Lecture notes: a nanobody against a SnoaL-like protein

The target is a SnoaL-like protein from Alcaligenaceae; the sequence used may be one domain of it.

Target, numbered from its first residue: MSESVSPQERYKMIARWFEQLTLKSLDTIDTIYSPSAAFSDPFNDVVGIDRVKAVYAHMFATLDNPRFVLDRILTEDMSAFVLWTFEFQLSGQSHRIAGVTHFELDDHGLVTLHRDYWDAAKQVYEKVPLLGPVLRWLRKRMSA

Starting nanobody, numbered the same way: EVQLVESGGGLVQAGGSLRLSCVASGISISGDLMAWYRQPPGNERDWVATIVRSKTNYADSVKGRFTVSRDNAKNTLYLQMNSLEPEDTATYYCWDWRRRIWGQGTLVTVSS

Modelled complex:
Amino acid sequence: MSESVSPQERYKMIARWFEQLTLKSLDTIDTIYSPSAAFSDPFNDVVGIDRVKAVYAHMFATLDNPRFVLDRILTEDMSAFVLWTFEFQLSGQSHRIAGVTHFELDDHGLVTLHRDYWDAAKQVYEKVPLLGPVLRWLRKRMSA
Amino acid sequence: EVQLVESGGGLVQAGGSLRLSCVASGISISGDLMAWYRQPPGNERDWVATIVRSKTNYADSVKGRFTVSRDNAKNTLYLQMNSLEPEDTATYYCWDWRRRIWGQGTLVTVSS
């Protein structure tokens, strides 16, 4: 009847933290990330928990009602790949970004690697005035 | 040989308080990522609170009412539960990440 604590149990707790994330709850980031965590996404490449916290604080400062909807968690030992949809509002319009995060845990159960994969070109850059039309033209040229 | 043993559960009236203890043997818990979970009757285990080093985090349903703490000298994790509600009725478990172990649980029953 005694069961061991698995990395999957830990990743479920981490997932709950992301789904309930608010600007106020960022104060508990130390329960999720290693002090030396490496974090990358299409816009950021930082090391250190204070810099990771700054990424999320910036998200809340620039977007309305940002929230993560976690779709699937695939774990293998200390590693996980988490599929998610990020929803937010900007200027009264709803937006959605689909992505995947690669996580690694250290021996203390804290995230040491956080790497986001999502299509910044299609999801962000194509929506920028002047730059967007150029990128949309290029994408169409590369499409089958 | 390595064990976590919870105690302090019992029957309490709504509005009351209880303090749960989780005593570790065979390991030192200093600095460890540890958590309290609870399993209400007929339901799955649900996360309650986490401590790592000196930092804590709580589920929204218990925030402001429950406090997790750790006494390294006594090798013990505590859960102070105040303003208890019938919905807090559950078997409470502690766990330790480093050794990948759960305790056996202690039952808390909150009567209305």

Nothing here was measured in the laboratory: the structures and the outcomes alike are computed by a model that predicts structure.

The first design carries two mutations, V52L in CDR2 and I101D in CDR3. In the starting nanobody, Val52 packs against the target's Thr31 and Leu110, while Ile101 only grazes the target's Val5. With both changes the modelled interface deteriorates, and the starting nanobody remains the best design so far. The model no longer places the binder with confidence, so no new contacts can be read. A charged aspartate near hydrophobic Val5 may be unwelcome, but the pair cannot be separated.

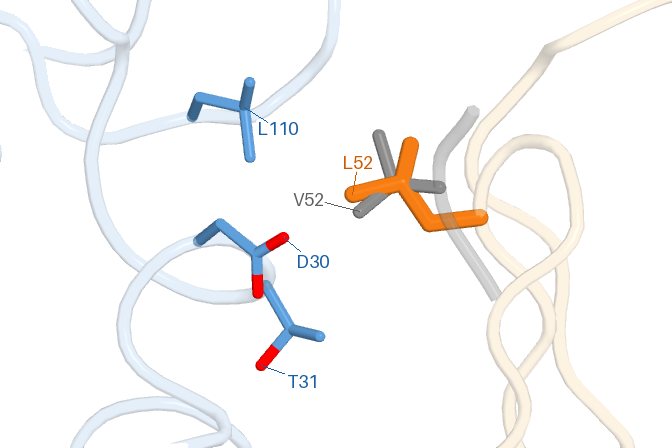
Close-up of V52L, with the target's Asp30, Thr31 and Leu110; the old side chain is gray, the new one orange and the target's residues blue. Here and below, any dashes link polar atoms that lie close in one sampled model; a bond that most other predictions lack is treated as absent in the text.

The next design tests L33Y in CDR1. Leu33 packs on the target's Arg10 and Gly109. The modelled interface deteriorates sharply, and leucine stays. Again the predicted placement is too uncertain to show what Tyr33 would touch. Tyrosine is much bulkier than leucine, so it may not fit in the same space.

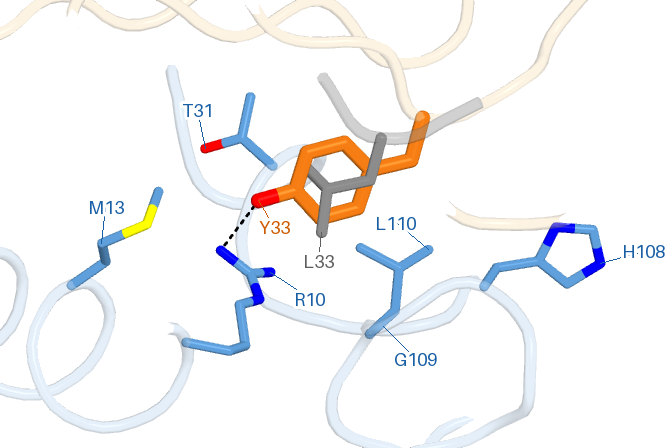
Close-up of L33Y, with the target's Arg10, Met13, Thr31, His108, Gly109 and Leu110.

In CDR3, the mutation W97E replaces a residue with many neighbors. Trp97 packs on the target's Val5, Pro7, Arg10, Met78, Leu105, His108 and Gly109, and its side chain hydrogen-bonds to the backbone of Asp107. The modelled interface becomes far worse, so Trp97 is kept. No reliable placement remains from which to read contacts for Glu97. A likely reason is that glutamate lacks the broad aromatic surface that tryptophan offers to so many residues.

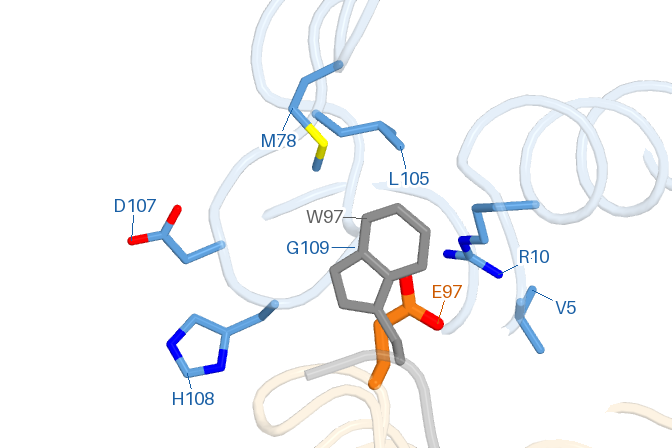
Close-up of W97E, with the target's Val5, Arg10, Met78, Leu105, Asp107, His108 and Gly109.

I29L, also in CDR1, exchanges one hydrophobic residue for another of the same size. Ile29 has no steady contact with the target. The modelled interface improves, and Leu29 is carried forward. The new leucine does not touch the target either, but the binder's Tyr37, in the framework, now packs on and hydrogen-bonds to the target's Glu9. How a change at position 29 would lead to this is not clear from the contacts.

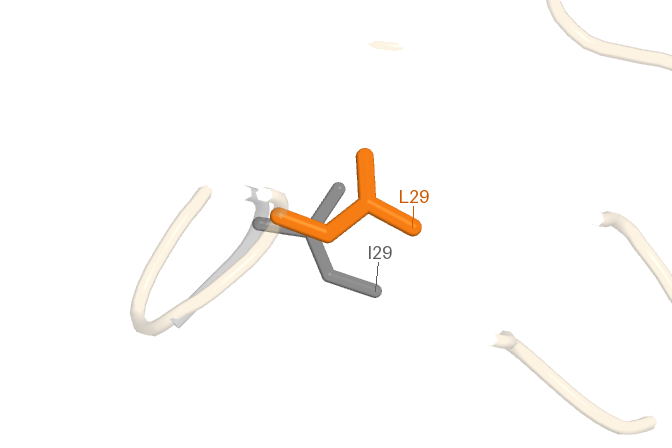
Close-up of I29L, where no target residue is near enough to be drawn.

N57D brings a negative charge into CDR2. In the best design so far, Asn57 packs on the target's Thr28 and Thr31. The modelled interface improves once more, and Asp57 joins Leu29. Asp57 hydrogen-bonds to Thr28 and still packs on it, but the contact with Thr31 is gone, as is the packing of the binder's Val52 on the target's Leu110. The polar contact with Thr28 may outweigh these losses, though the contacts alone do not settle it.

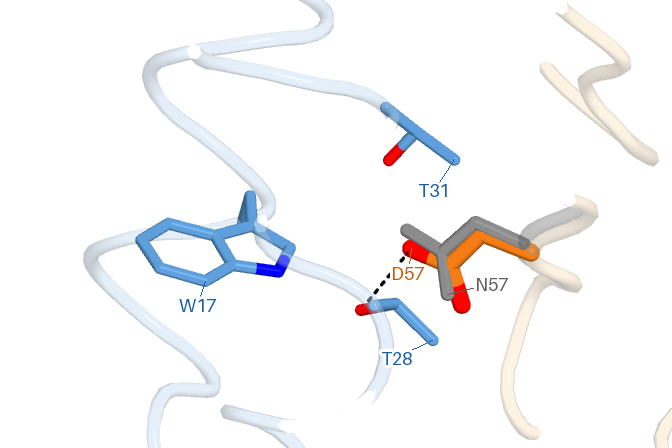
Close-up of N57D, with the target's Trp17, Thr28 and Thr31.

T50K places a long, positively charged side chain in CDR2, where Thr50 packs on the target's Met13. The modelled interface deteriorates greatly, and Thr50 is retained. Lys50 does make contacts: it packs on Met13 and Thr31 and hydrogen-bonds to Thr31. Elsewhere, the binder's Asp46 gains a salt bridge with Arg16 and Val52 regains Leu110, while Trp97 loses Val5. The likely cost is that Lys50 sits near the target's Arg10, which carries the same charge.

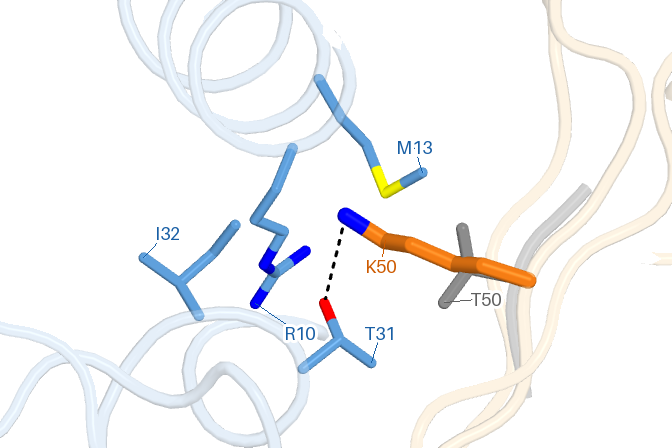
Close-up of T50K, with the target's Arg10, Met13, Thr31 and Ile32.

R100D reverses a charge in CDR3. Arg100 packs on the target's Val5, and its backbone hydrogen-bonds to Ser4 and to the backbone of Val5. The modelled interface deteriorates, and Arg100 stays. Asp100 only brushes the target's Ser6 and Glu9. The binder's Val52, Asp57 and Trp95 gain packing on Leu110, Thr31 and Glu9 respectively, but Leu33 loses Gly109, Trp95 loses Val5 and Arg45 loses its salt bridge with Glu3. Aspartate and Glu9 are both negative, which probably disfavors this arrangement.

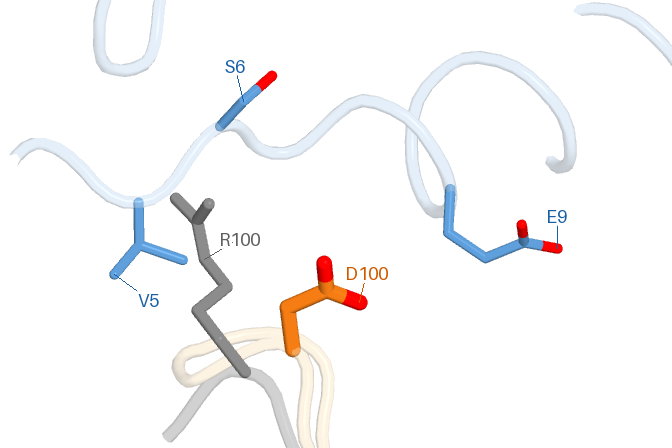
Close-up of R100D, with the old binder laid onto the new pose and the target's Val5, Ser6 and Glu9 drawn.

The next design returns to CDR1 with L33V. Leu33 still packs on the target's Arg10 and Gly109. The modelled interface is much worse, and leucine is kept. The prediction gives no dependable position for Val33. Valine is hydrophobic too, but smaller, and may fill the space between Arg10 and Gly109 less well.

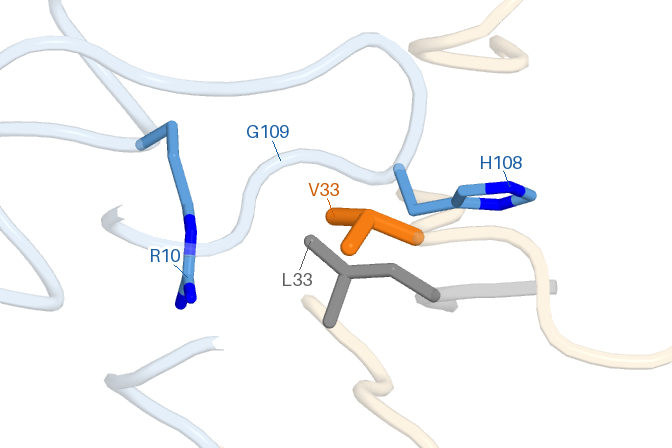
Close-up of L33V, with the target's Arg10, His108 and Gly109.

Two mutations come together next: L33I, and D57N, which restores the starting residue. Leu33 packs on Arg10 and Gly109, and Asp57 packs on and hydrogen-bonds to Thr28. The modelled interface deteriorates strongly, so neither change is carried forward. Ile33 keeps both of leucine's contacts, whereas Asn57 has no steady one. The binder's Arg53 gains a salt bridge with Asp30 and a side-chain hydrogen bond to its backbone, Lys55 gains one to the backbone of Asp27, and Trp97 loses Val5. The lost contact with Thr28 may contribute, but the design does not separate the two mutations.

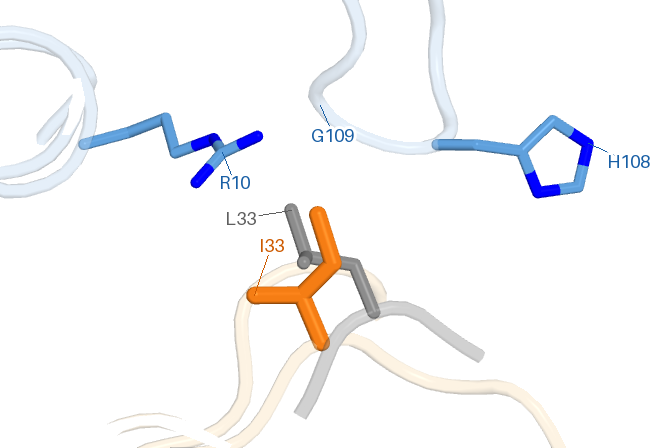
Close-up of L33I, with the target's Arg10, His108 and Gly109.

D57N appears again, now paired with R53Y, also in CDR2. Arg53 lightly touches the target's Leu110, and Asp57 has its packing and hydrogen bond with Thr28. The modelled interface falls far below that of the best design so far, and both original residues stay. Tyr53 makes only slight contact with His108. Asn57 packs on Thr28 without the hydrogen bond, and Trp97 again loses Val5. Losing that polar contact may matter here too, although R53Y could equally be responsible.

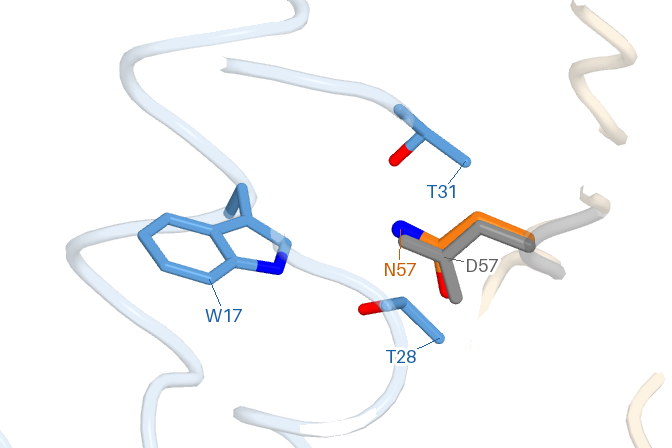
Close-up of D57N, with the target's Trp17, Thr28 and Thr31.

K55R keeps the positive charge in CDR2. Lys55 packs on the target's Asp30 and forms a salt bridge with it. The modelled interface deteriorates severely, and lysine remains. Yet Arg55 keeps both contacts and adds a side-chain hydrogen bond to the backbone of Asp27. The contacts do not explain this outcome.

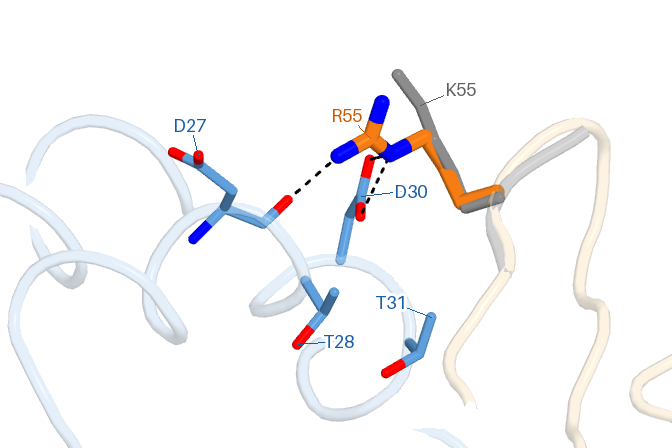
Close-up of K55R, with the target's Asp27, Thr28, Asp30 and Thr31.

The next design combines A35F in CDR1 with Y58K in CDR2. Ala35 just reaches the target's Met13, and Tyr58 has no steady target contact. The modelled interface improves, and both mutations are carried forward. Phe35 packs on Val5 and Met13, while Lys58 still touches nothing on the target. The binder's Tyr37 gains packing on Val5, and the Arg45 side chain hydrogen-bonds to the backbone of Glu3 and Ser4. In exchange, Arg45 gives up its salt bridge with Glu3, Lys55 its salt bridge with Asp30, and Trp95 its packing on Met13. The larger hydrophobic surface of phenylalanine is a plausible cause, but Y58K has not been tested apart from it.

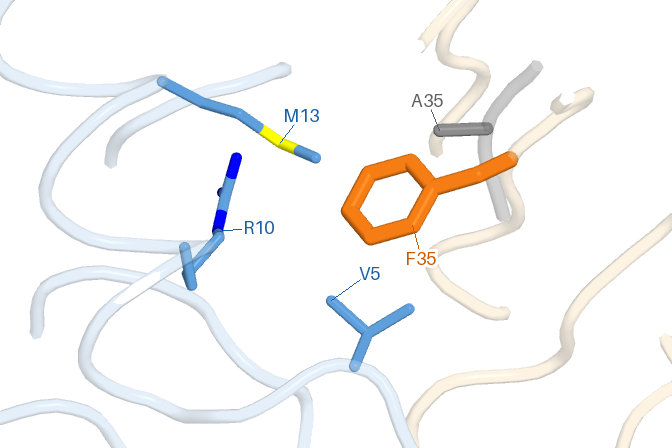
Close-up of A35F, with the target's Val5, Arg10 and Met13.

W97E returns in this new background, together with R98Q beside it in CDR3. Trp97 now packs on the target's Val5, Arg10, Met78, His108 and Gly109, and Arg98 packs on His108. The modelled interface deteriorates drastically, and both residues are kept. No trustworthy contacts can be read for the replacements. The loss of tryptophan's aromatic surface fits the earlier result for W97E alone; what R98Q adds is unknown.

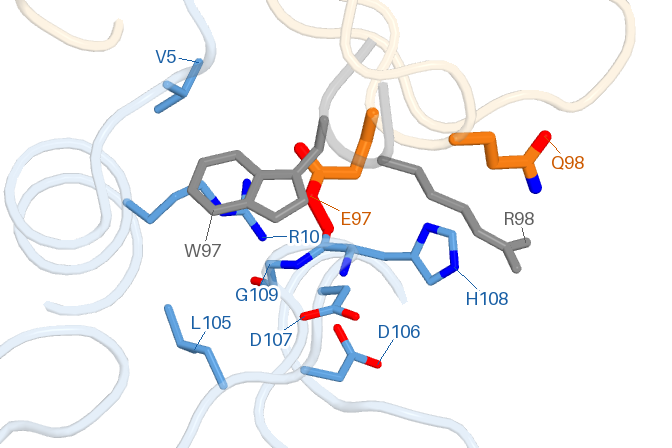
Close-up of W97E and R98Q, with the target's Val5, Arg10, Leu105, Asp106, Asp107, His108 and Gly109.

L33Y and F35S change two CDR1 positions at once. Leu33 packs on Arg10 and Gly109, and Phe35 packs on Val5 and Met13. The result is a much poorer modelled interface, and neither mutation is kept. Tyr33 packs on the same two residues and hydrogen-bonds to Arg10, but Ser35 has no steady contact. The binder's Tyr37 also loses its hydrogen bond and packing with Glu9, and its packing on Met13. Serine is probably too small and polar to replace phenylalanine here, though L33Y may share the blame.

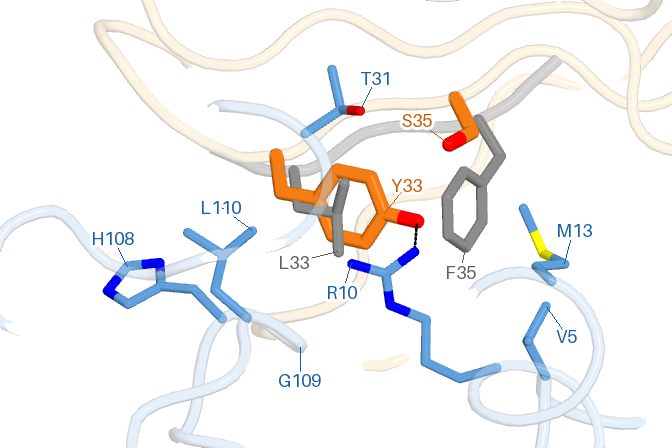
Close-up of L33Y and F35S, with the target's Val5, Arg10, Met13, Thr31, His108, Gly109 and Leu110.

L33I is now combined with K55D in CDR2. Leu33 packs on Arg10 and Gly109, and Lys55 packs on Asp30. The modelled interface deteriorates heavily, leaving the best design so far unchanged. The binder's position becomes too uncertain to assign contacts. Asp55 would bring a negative charge toward negative Asp30, a likely problem, but L33I is not excluded as a cause.

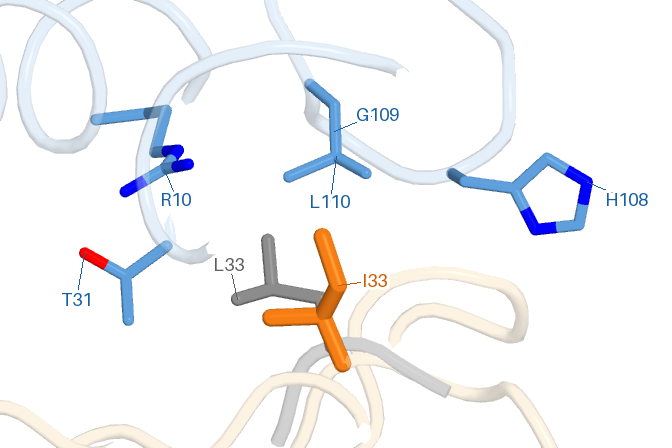
Close-up of L33I, with the variant laid onto the earlier design's pose and the target's Arg10, Thr31, His108, Gly109 and Leu110 drawn.

K55R is tried again, this time alone in the background with Phe35 and Lys58. Lys55 packs on Asp30. The modelled interface deteriorates, though less than it did with the same mutation before, and lysine stays. Arg55 packs on Asp30 and gains a salt bridge with it, while the binder's Arg53 loses its own. One salt bridge seems merely to replace another, which does not fully explain the decline.

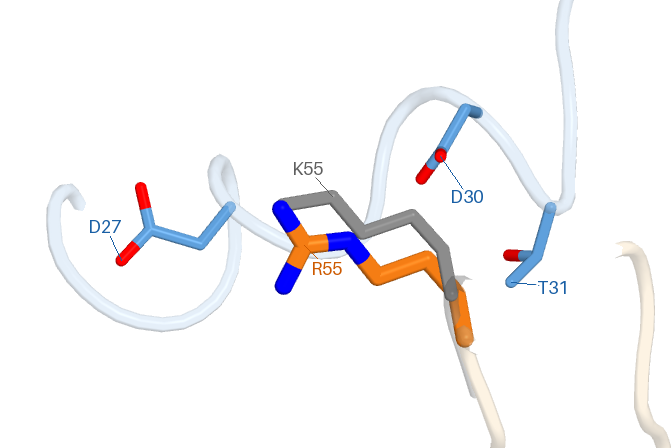
Close-up of K55R, with the target's Asp27, Asp30 and Thr31.

V52T makes a CDR2 residue more polar with little change in size. Val52 packs on the target's Thr31 and Leu110. The modelled interface becomes far worse, and valine is retained. Thr52 hydrogen-bonds to Asp30 and keeps Thr31 but loses Leu110. Around it, the binder's Leu33 exchanges Arg10 for Leu110, Phe35 loses Val5 and Thr50 loses Thr31. Threonine probably suits hydrophobic Leu110 less well than valine does.

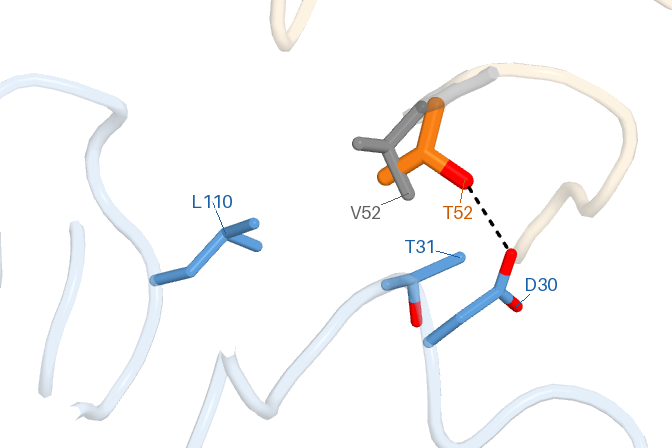
Close-up of V52T, with the target's Asp30, Thr31 and Leu110.

The overall best is therefore the design with I29L, N57D, A35F and Y58K, whose modelled interface is far better than that of the starting nanobody.

Best nanobody: EVQLVESGGGLVQAGGSLRLSCVASGISLSGDLMFWYRQPPGNERDWVATIVRSKTDKADSVKGRFTVSRDNAKNTLYLQMNSLEPEDTATYYCWDWRRRIWGQGTLVTVSS

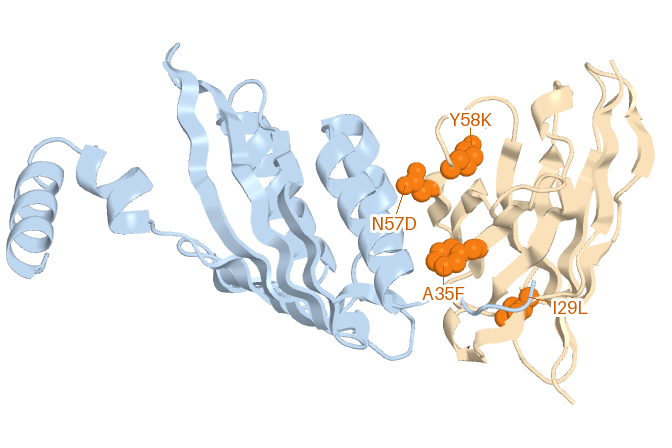
The whole complex, with the target in pale blue, the binder in pale orange, and the side chains that differ from the start shown as orange spheres.

What does this target want from a binder? The predictions favor a hydrophobic core with well-placed charges around it. At position 97, they favor a broad aromatic residue: tryptophan spans Val5, Arg10, Met78, His108 and Gly109, and glutamate fails there. At 33, they favor leucine against Arg10 and Gly109; tyrosine and valine each do worse alone, while isoleucine was tested only in combination. Phenylalanine at 35 suits Val5 and Met13, with the reservation that it arrived with Y58K. Valine at 52 suits Thr31 and Leu110 better than threonine.

Among the charged positions, lysine at 55 is favored beside Asp30, and even arginine is predicted to be worse. Aspartate at 57 helps when introduced alone, yet it makes no steady contact in the best design, so its role remains open. Polar or charged replacements in the hydrophobic core are best avoided, as are a positive charge at 50, near Arg10, and a negative one at 100, near Glu9. I29L carries one more lesson: a residue that never touches the target can still change the predicted interface.